# Side-chain replacements in a nanobody against a bacterial antibiotic biosynthesis monooxygenase

The binder covered a largely helical surface of a bacterial antibiotic biosynthesis monooxygenase, where nonpolar side chains lay among charged and small polar ones. It was a 116-residue nanobody that reached this surface through its three complementarity-determining loops (CDR1, CDR2 and CDR3) and part of its framework. All structures and changes in binding described here were computed, and none was measured in the laboratory.

Target sequence: MQQRGNKMSAATVVVSFQAKPDQVESLLKFLSGVQSRVIEAGCLSISLLQDQDDPTRIFEIEVWKTADGHQKFVQSATTSGAFKPFETLLAGPIKANYLKTVKHSEA

Starting nanobody sequence: QVQLQESGGGLVQAGGSLRLSCAASGNSESIDMMGWYRQAPGKEREFVAGIWFDAPLYADSVKGRFTISRDNAKNTVYLQMNSLKPEDTAVYYCAAIGRAFVKLYWGQGTQVTVSS

Computed backbone of the complex, before any changes:
Amino acid sequence: MQQRGNKMSAATVVVSFQAKPDQVESLLKFLSGVQSRVIEAGCLSISLLQDQDDPTRIFEIEVWKTADGHQKFVQSATTSGAFKPFETLLAGPIKANYLKTVKHSEA
Amino acid sequence: QVQLQESGGGLVQAGGSLRLSCAASGNSESIDMMGWYRQAPGKEREFVAGIWFDAPLYADSVKGRFTISRDNAKNTVYLQMNSLKPEDTAVYYCAAIGRAFVKLYWGQGTQVTVSS
């Protein structure tokens, strides 16, 4: 079994976006459309979220097979210029936090 | 390989209009984004307008004057350019990004010249 000798660690990434006020719908459409490509690239799950009080604050919670997979996806899109048009929708920089699980509980 | 073919460039008076089109061919992969960049003499190539899936977006300098649309069945993008200004003079390049976001494909460019 390929993973028997290797410790594969899922990586959780929280990505934050600040949309321009007149571009919220466009940003949500873009991010929604990209989700299948993110899954194909090695993301295990991705949730697109919007702040209930400030509609310009958009978040993604992404779980990846590896942190390397996320970094390779981002690098490829950056090198290709794929993120350039997307930047026109934003009022500020994209922020990404790479997170580890400290404790998990379920109901 | 994706091949892009632009058409519709030319000479126009300030205040006039032009419509560019760009057709993608040579690849069965879906095209996630198509759009336009431009390069004026002595300047770097800059984003003008793009559409991916069904979300259009525009550089601030062209908002309200340019309209982008896409026919997904034909993998063709159109740029309607109204209220043209001399500063819109540039070579306009069609661009496309495929499913994997690995490579940005470029057309050969079409000249748009806006005379005052």

Residues were numbered sequentially along each chain, without an antibody numbering scheme. Each mutant was made from the running best and compared with it, and all replacements were in the binder.

In the starting complex, CDR2 lay against target F30, G33, V34, P85 and L89. CDR3 met target V34, R37, E40, S80 and A82, while D32 in CDR1 formed a salt bridge with target R37.

## The flanks of CDR2 and CDR3

Mutant K103A+L104S matched the running best in predicted affinity. In CDR3, K103 had only grazed target S80, and alanine made no lasting contact. L104 had packed against the same serine, which the smaller, polar S104 merely brushed. Neither long side chain appeared to contribute much at this edge, and the starting design was retained.

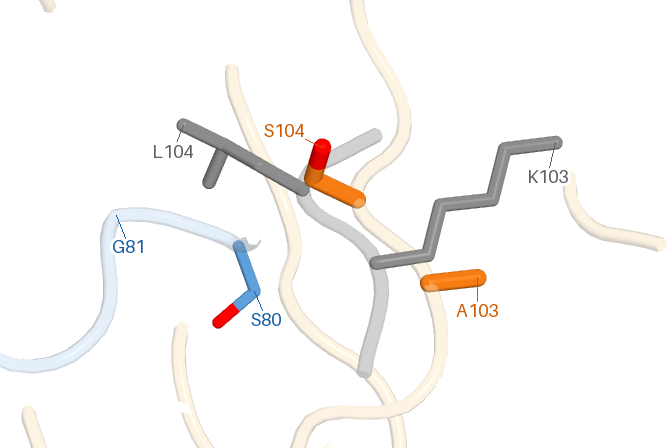
K103A and L104S are shown near target S80 and G81, with old side chains in gray, new ones in orange and target residues in blue. Dashes in these pictures mark polar contacts in a single prediction; a bond that most other predictions lack is treated as absent in the text.

The A55V mutant was predicted to bind the target better. In CDR2, A55 had scarcely reached target K29, whereas valine packed against target S26, K29 and F30. Its extra methyl groups probably filled unused space beside the phenylalanine ring and the hydrocarbon stem of the lysine. This mutant became the running best.

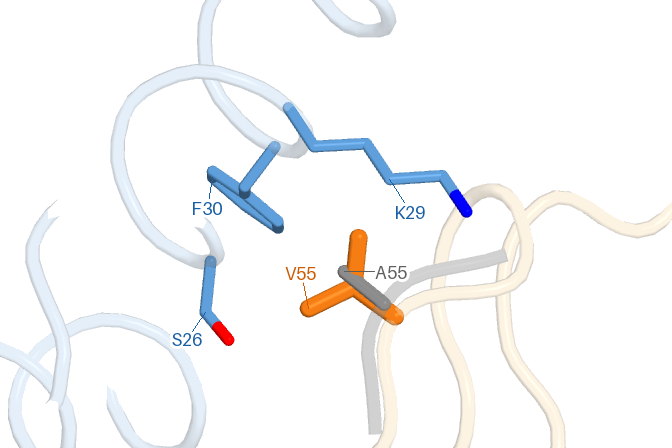
A55V is shown with target S26, K29 and F30.

Modelled binding after A59H+R99I moved neither up nor down. Position 59 in CDR2 stayed at the fringe of target T88. R99 in CDR3 had packed against target R37 and formed a salt bridge with target E40, while isoleucine only skimmed them. Binder W52 also lost contact with target A82. The salt bridge may have been worth little because it placed R99 beside the like charge of R37. Neither replacement was kept.

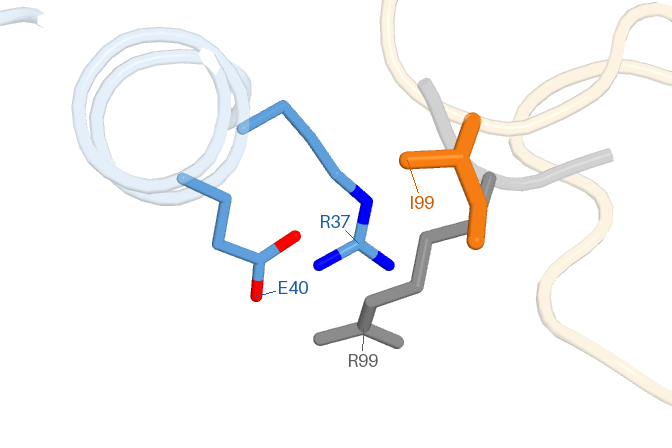
R99I is shown with target R37 and E40.

## The nonpolar surface around target F30, V34 and P85

For L57F, the computed call was no appreciable difference. Leucine at this CDR2 position had packed against target P85 and L89. Phenylalanine kept those partners and reached target F30 and F86, but binder W52 lost its packing on target A82. The site evidently accommodated an aromatic ring, although the wider contact brought no net benefit, and leucine was retained.

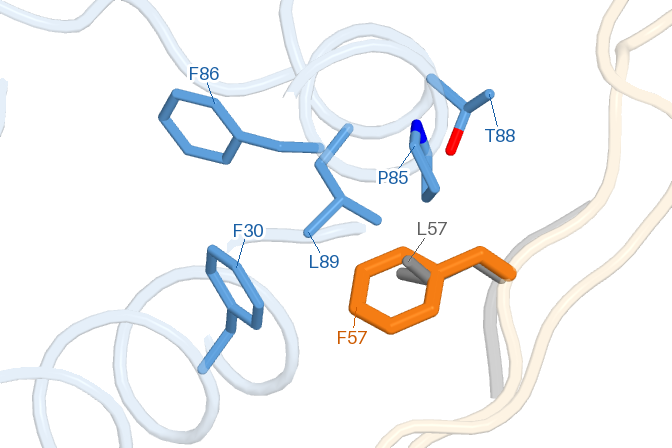
L57F is shown with target F30, P85, F86, T88 and L89.

As a result of F53R+F101P, predicted affinity was lost. F53 in CDR2 had covered target F30, G33, V34 and R37. Arginine packed only against G33 and hydrogen-bonded to its backbone. F101 in CDR3 had packed against target V34, R37, F73, A77 and A82 and made a backbone hydrogen bond to target S80, whereas proline held no stable contact.

Elsewhere, binder M33 gained packing on target P85, and binder W52 exchanged target A82 for G33 and V34. These gains apparently did not make up for the missing rings, though the cost could not be divided between the replacements. The mutant was discarded.

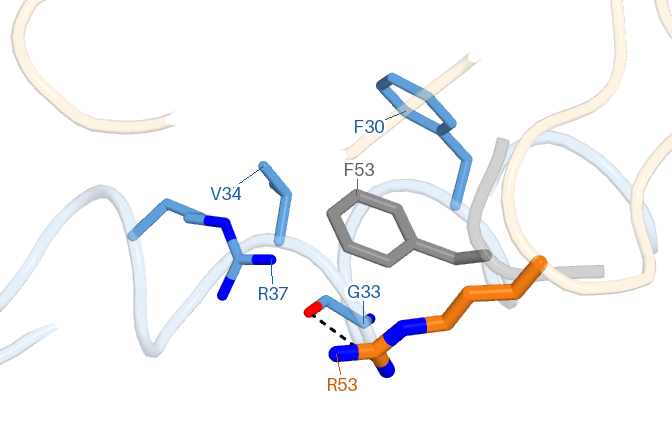
F53R is shown with target F30, G33, V34 and R37.

Introducing L57N into the binder decreased its predicted affinity. Asparagine still packed against target L89, but traded the leucine's packing on target P85 for hydrogen bonds to the P85 backbone and to target T88. Binder L104 also gained packing on target S80. An amide gives up bonds to water as it is buried, so the new hydrogen bonds probably repaid less than the nonpolar contact had provided. Leucine stayed.

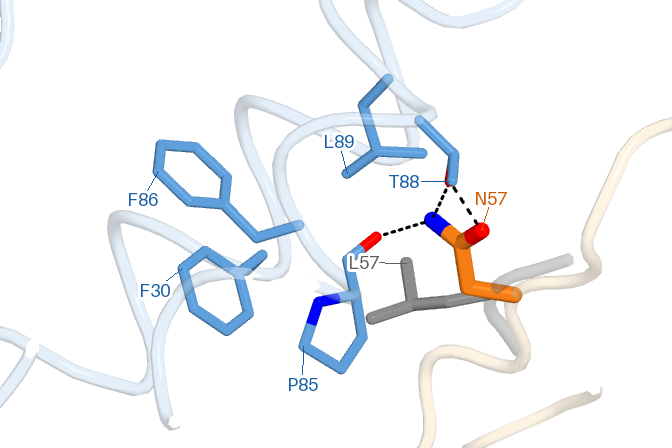
L57N is shown with target F30, P85, F86, T88 and L89.

Mutant L57R+Y58H fell far below the running best in predicted affinity. L57 had rested on target P85 and L89, and Y58 had only grazed target T88. The mutant could not be placed reliably on the target, so its contacts were unknown. A charge in the nonpolar site at position 57 was a plausible cause, consistent with the asparagine result, but an effect of the histidine could not be excluded. Both replacements were dropped.

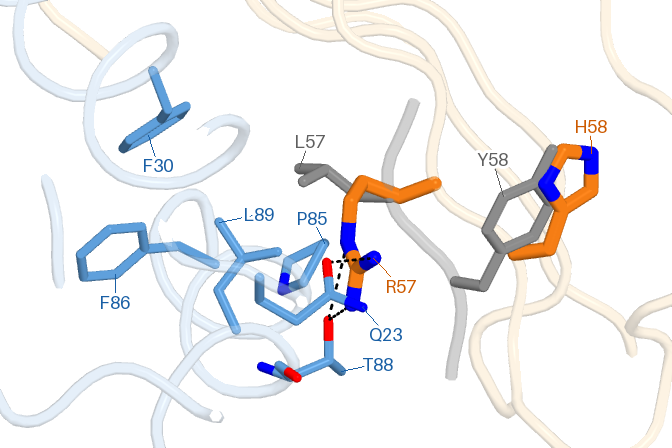
L57R and Y58H are shown with target Q23, F30, P85, F86, T88 and L89.

The F53Y+F101Y mutant was expected to be less able to bind the target, although each ring gained only a hydroxyl group. Y53 kept target G33 and V34 but lost F30 and R37. Y101 kept target V34, R37 and F73 but lost A77, A82 and the backbone hydrogen bond to S80. One or both sites may have lacked room or a polar partner for the hydroxyl, and the phenylalanines were retained.

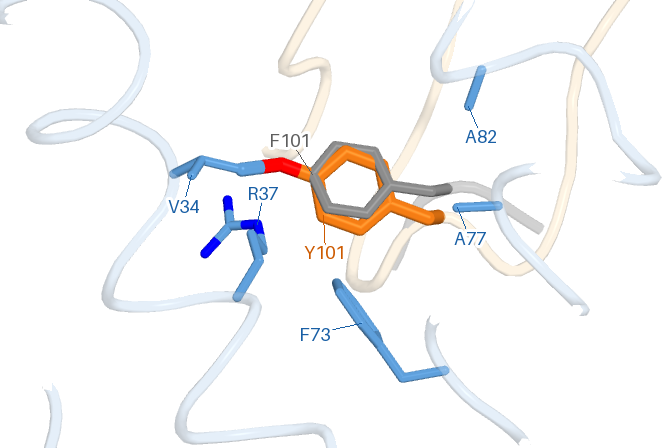
F101Y is shown with target V34, R37, F73, A77 and A82.

Modelled binding after W52V+F53L+L57M moved sharply upward. At position 52, valine kept the tryptophan's contact with target F30 and exchanged target A82 for P85. L53 still covered target F30, G33 and V34, giving up R37. M57 added target F30 to the P85 and L89 contacts of leucine. Binder D54 gained a backbone hydrogen bond to target K29, while binder F101 lost its packing on target F73.

Replacing the bulky rings with smaller aliphatic groups, alongside a flexible methionine, may have let CDR2 settle more closely around F30. No replacement was tested alone, so the gain belonged to the set, which was carried forward as the running best.

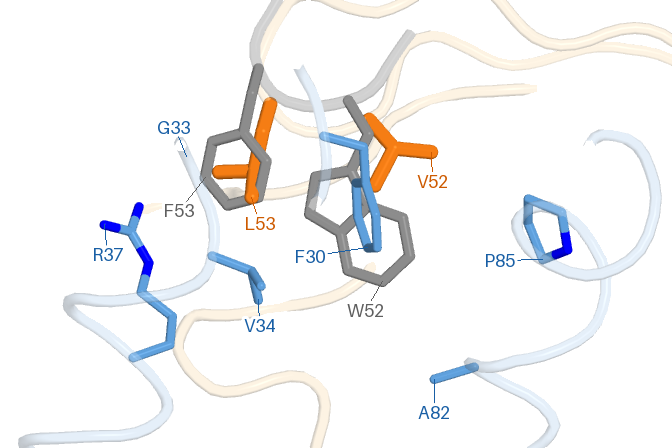
W52V and F53L are shown with target F30, G33, V34, R37, A82 and P85.

For M57W, the computed call was much worse. Methionine had fitted against target F30, P85 and L89, but the tryptophan mutant yielded no dependable binding geometry. Phenylalanine had been tolerated here in the earlier CDR2 background, so the larger, rigid indole probably exceeded the space now available. Methionine was kept.

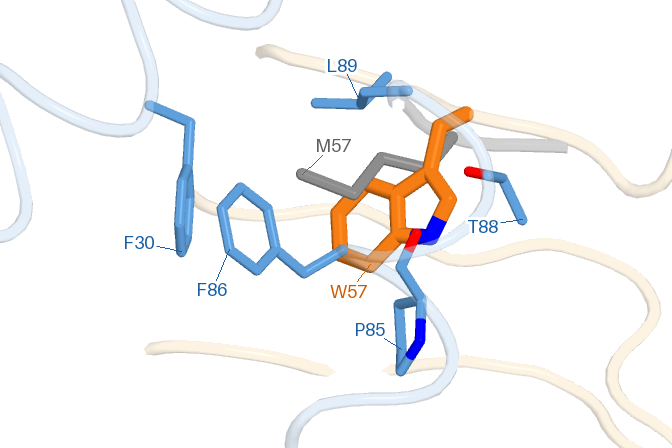
M57W, laid onto the pose of the earlier design, is shown with target F30, P85, F86, T88 and L89.

## Contacts near target R37 and K29

As a result of D32E+L53M+R99P, a large amount of predicted affinity was lost. E32 preserved the aspartate's salt bridge to target R37 and added packing against it, and M53 met the same target F30, G33 and V34 as leucine. P99 lost the arginine's contacts with target R37 and E40. Binder V52 also left target P85, and the backbone hydrogen bond from binder D54 to target K29 disappeared.

Because the mutant containing R99I had given up the E40 salt bridge without evident cost, that loss was an unlikely explanation on its own. Proline may have distorted CDR3, or the longer side chains at positions 32 and 53 may have shifted the binder. None of the replacements was kept.

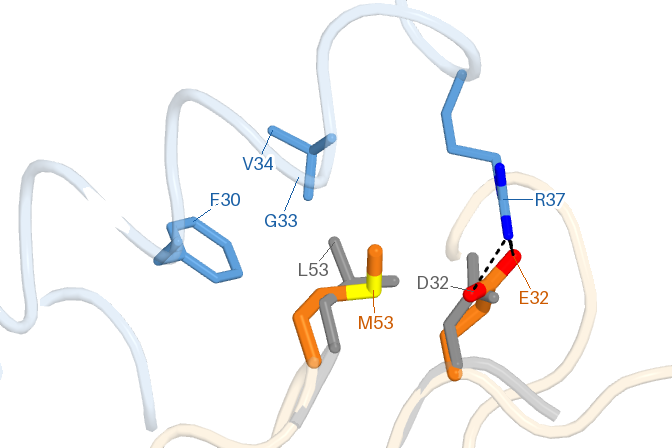
D32E and L53M are shown with target F30, G33, V34 and R37.

Introducing D32Q+M57V greatly decreased predicted affinity. No trustworthy arrangement of the complex emerged, leaving only the former contacts as a guide. Neutral glutamine could not reproduce the salt bridge from D32 to target R37, and the short, branched valine may not have spanned target F30, P85 and L89 as methionine had. Either could have been responsible, and the running best stood.

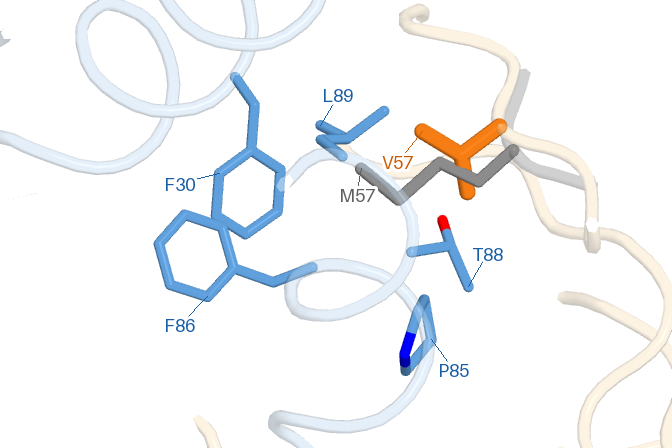
M57V is shown with target F30, P85, F86, T88 and L89.

Mutant V55L had lower predicted affinity than the running best. Leucine retained the valine's packing on target S26 and F30 but lost target K29, and neighbouring binder D54 lost its backbone hydrogen bond to that lysine. A new contact between framework F47 and target K84 did not compensate. Together with A55V, this suggested a narrow size preference, with alanine too short and leucine long enough to displace the loop. Valine remained.

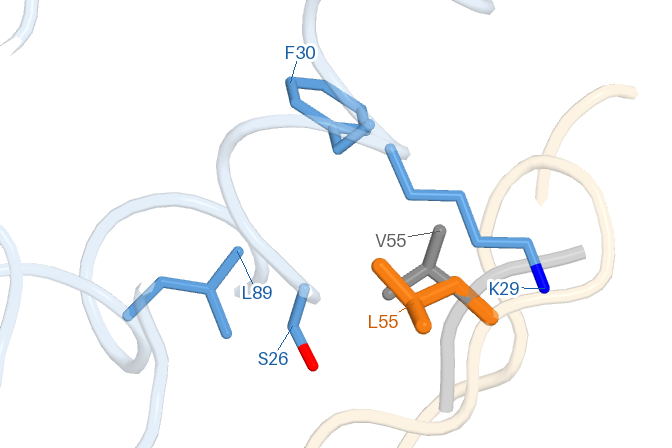
V55L is shown with target S26, K29, F30 and L89.

## CDR3 and the CDR2 flanks

The A100Y+V102D mutant was predicted to be better able to bind the target. A100 had only skirted target R37 and F73, whereas tyrosine packed against target R37 and E40 and hydrogen-bonded to E40. Position 102 remained marginal to target S76 and S80. Binder L104 gained packing on target G81, and binder V52 lost it on target P85.

A ring with a hydroxyl suited this charged patch, since it could lie along the side-chain stems while donating a hydrogen bond to the carboxylate. The contacts pointed toward Y100, but its effect was not separated from that of D102. Both entered the running best.

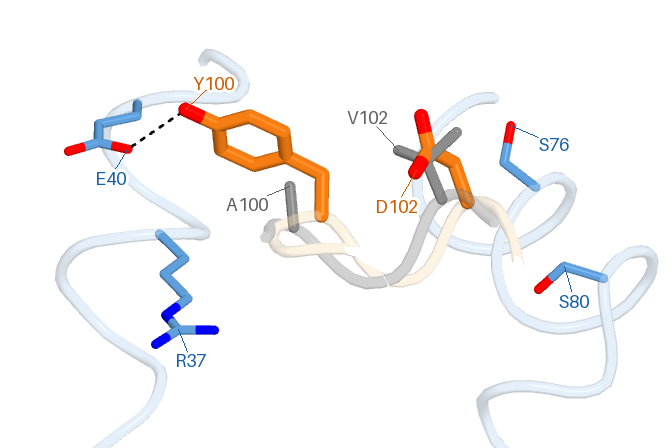
A100Y and V102D are shown with target R37, E40, S76 and S80.

Modelled binding after V55D+I97V+D102N moved steeply downward. D55 packed against target K29 and formed a salt bridge with it, but gave up the valine's contacts with target S26 and F30. In CDR3, V97 packed against target A82, which isoleucine had only brushed, and N102 stayed peripheral. Binder L104 gained packing on target S80. However, binder D54 lost its backbone hydrogen bond to target K29, and binder F101 lost both its packing on target A77 and its backbone hydrogen bond to S80.

An exposed salt bridge was probably a poor substitute for nonpolar packing at position 55, although the other replacements may have contributed. The mutant was not carried forward.

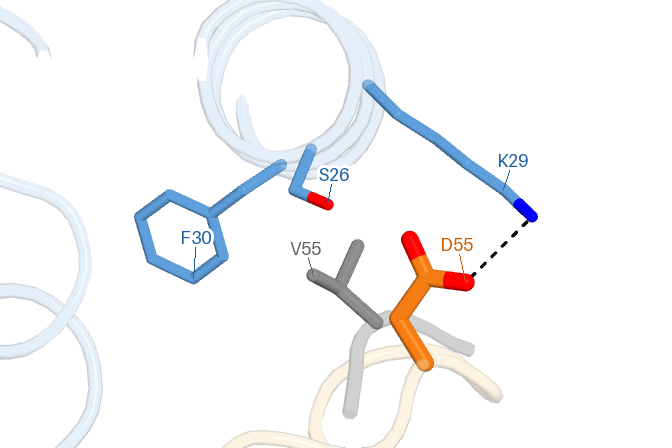
V55D is shown with target S26, K29 and F30.

For Y58F+I97T, the computed call was essentially no difference. Position 58 stayed at the edge of target T88 with or without its hydroxyl. T97 packed against target A82, where isoleucine had only lightly touched A82 and P85. Binder V52 regained target P85 and binder L104 gained target S80, while binder F101 lost target F30 and A77. These shifts may have cancelled, and the running best was unchanged.

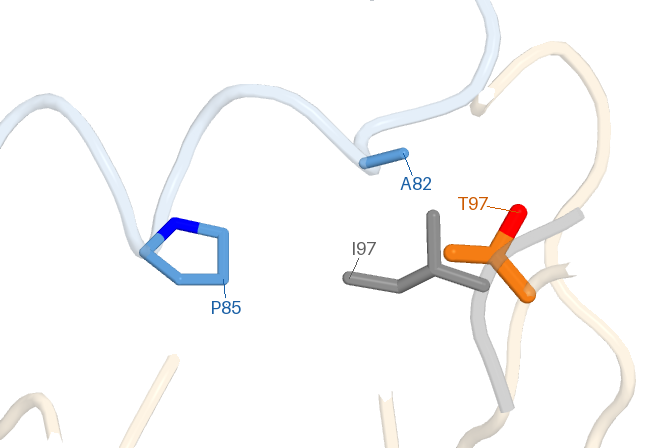
I97T is shown with target A82 and P85.

## The assembled interface

The best design overall carried W52V+F53L+A55V+L57M+A100Y+V102D. It was predicted to bind far better than the starting nanobody, and its interface was modelled with confidence.

Final nanobody sequence: QVQLQESGGGLVQAGGSLRLSCAASGNSESIDMMGWYRQAPGKEREFVAGIVLDVPMYADSVKGRFTISRDNAKNTVYLQMNSLKPEDTAVYYCAAIGRYFDKLYWGQGTQVTVSS

Its unchanged framework also made contacts. Binder F47 packed against target P85 and T88, binder Y37 hydrogen-bonded to the backbone of target G81, and binder D60 and K63 formed salt bridges with target K20 and D22, respectively.

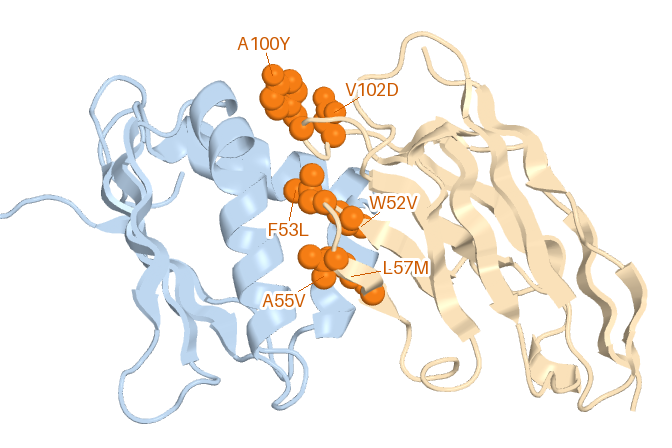
The whole final complex is shown with the target in pale blue, the binder in pale orange and the side chains that differ from the start as orange spheres.

The predictions favored a closely fitted nonpolar CDR2 around target F30. This meant valine at binder position 55, against target S26, K29 and F30, and the combination of V52, L53 and M57, which extended the cover to target G33, V34, P85 and L89. In CDR3 they favored keeping F101 over target V34, A77 and A82, with its backbone bonded to target S80. At the charged patch, they favored Y100 against target R37 and E40, tested only together with D102, and the best design retained the acidic D32 beside R37. Binder positions 58, 59, 97, 103 and 104 tolerated the replacements in the neutral mutants, as did position 99 with isoleucine.

The predictions disfavored excess bulk, as in L55 and W57, and a polar side chain at position 57. Combined mutants also argued, less directly, against charges at positions 53, 55 and 57, tyrosine at 53 and 101, and proline at 99 and 101. Across the nonpolar centre of this surface, new hydrogen bonds and salt bridges did not make up for lost packing in any mutant that traded one for the other.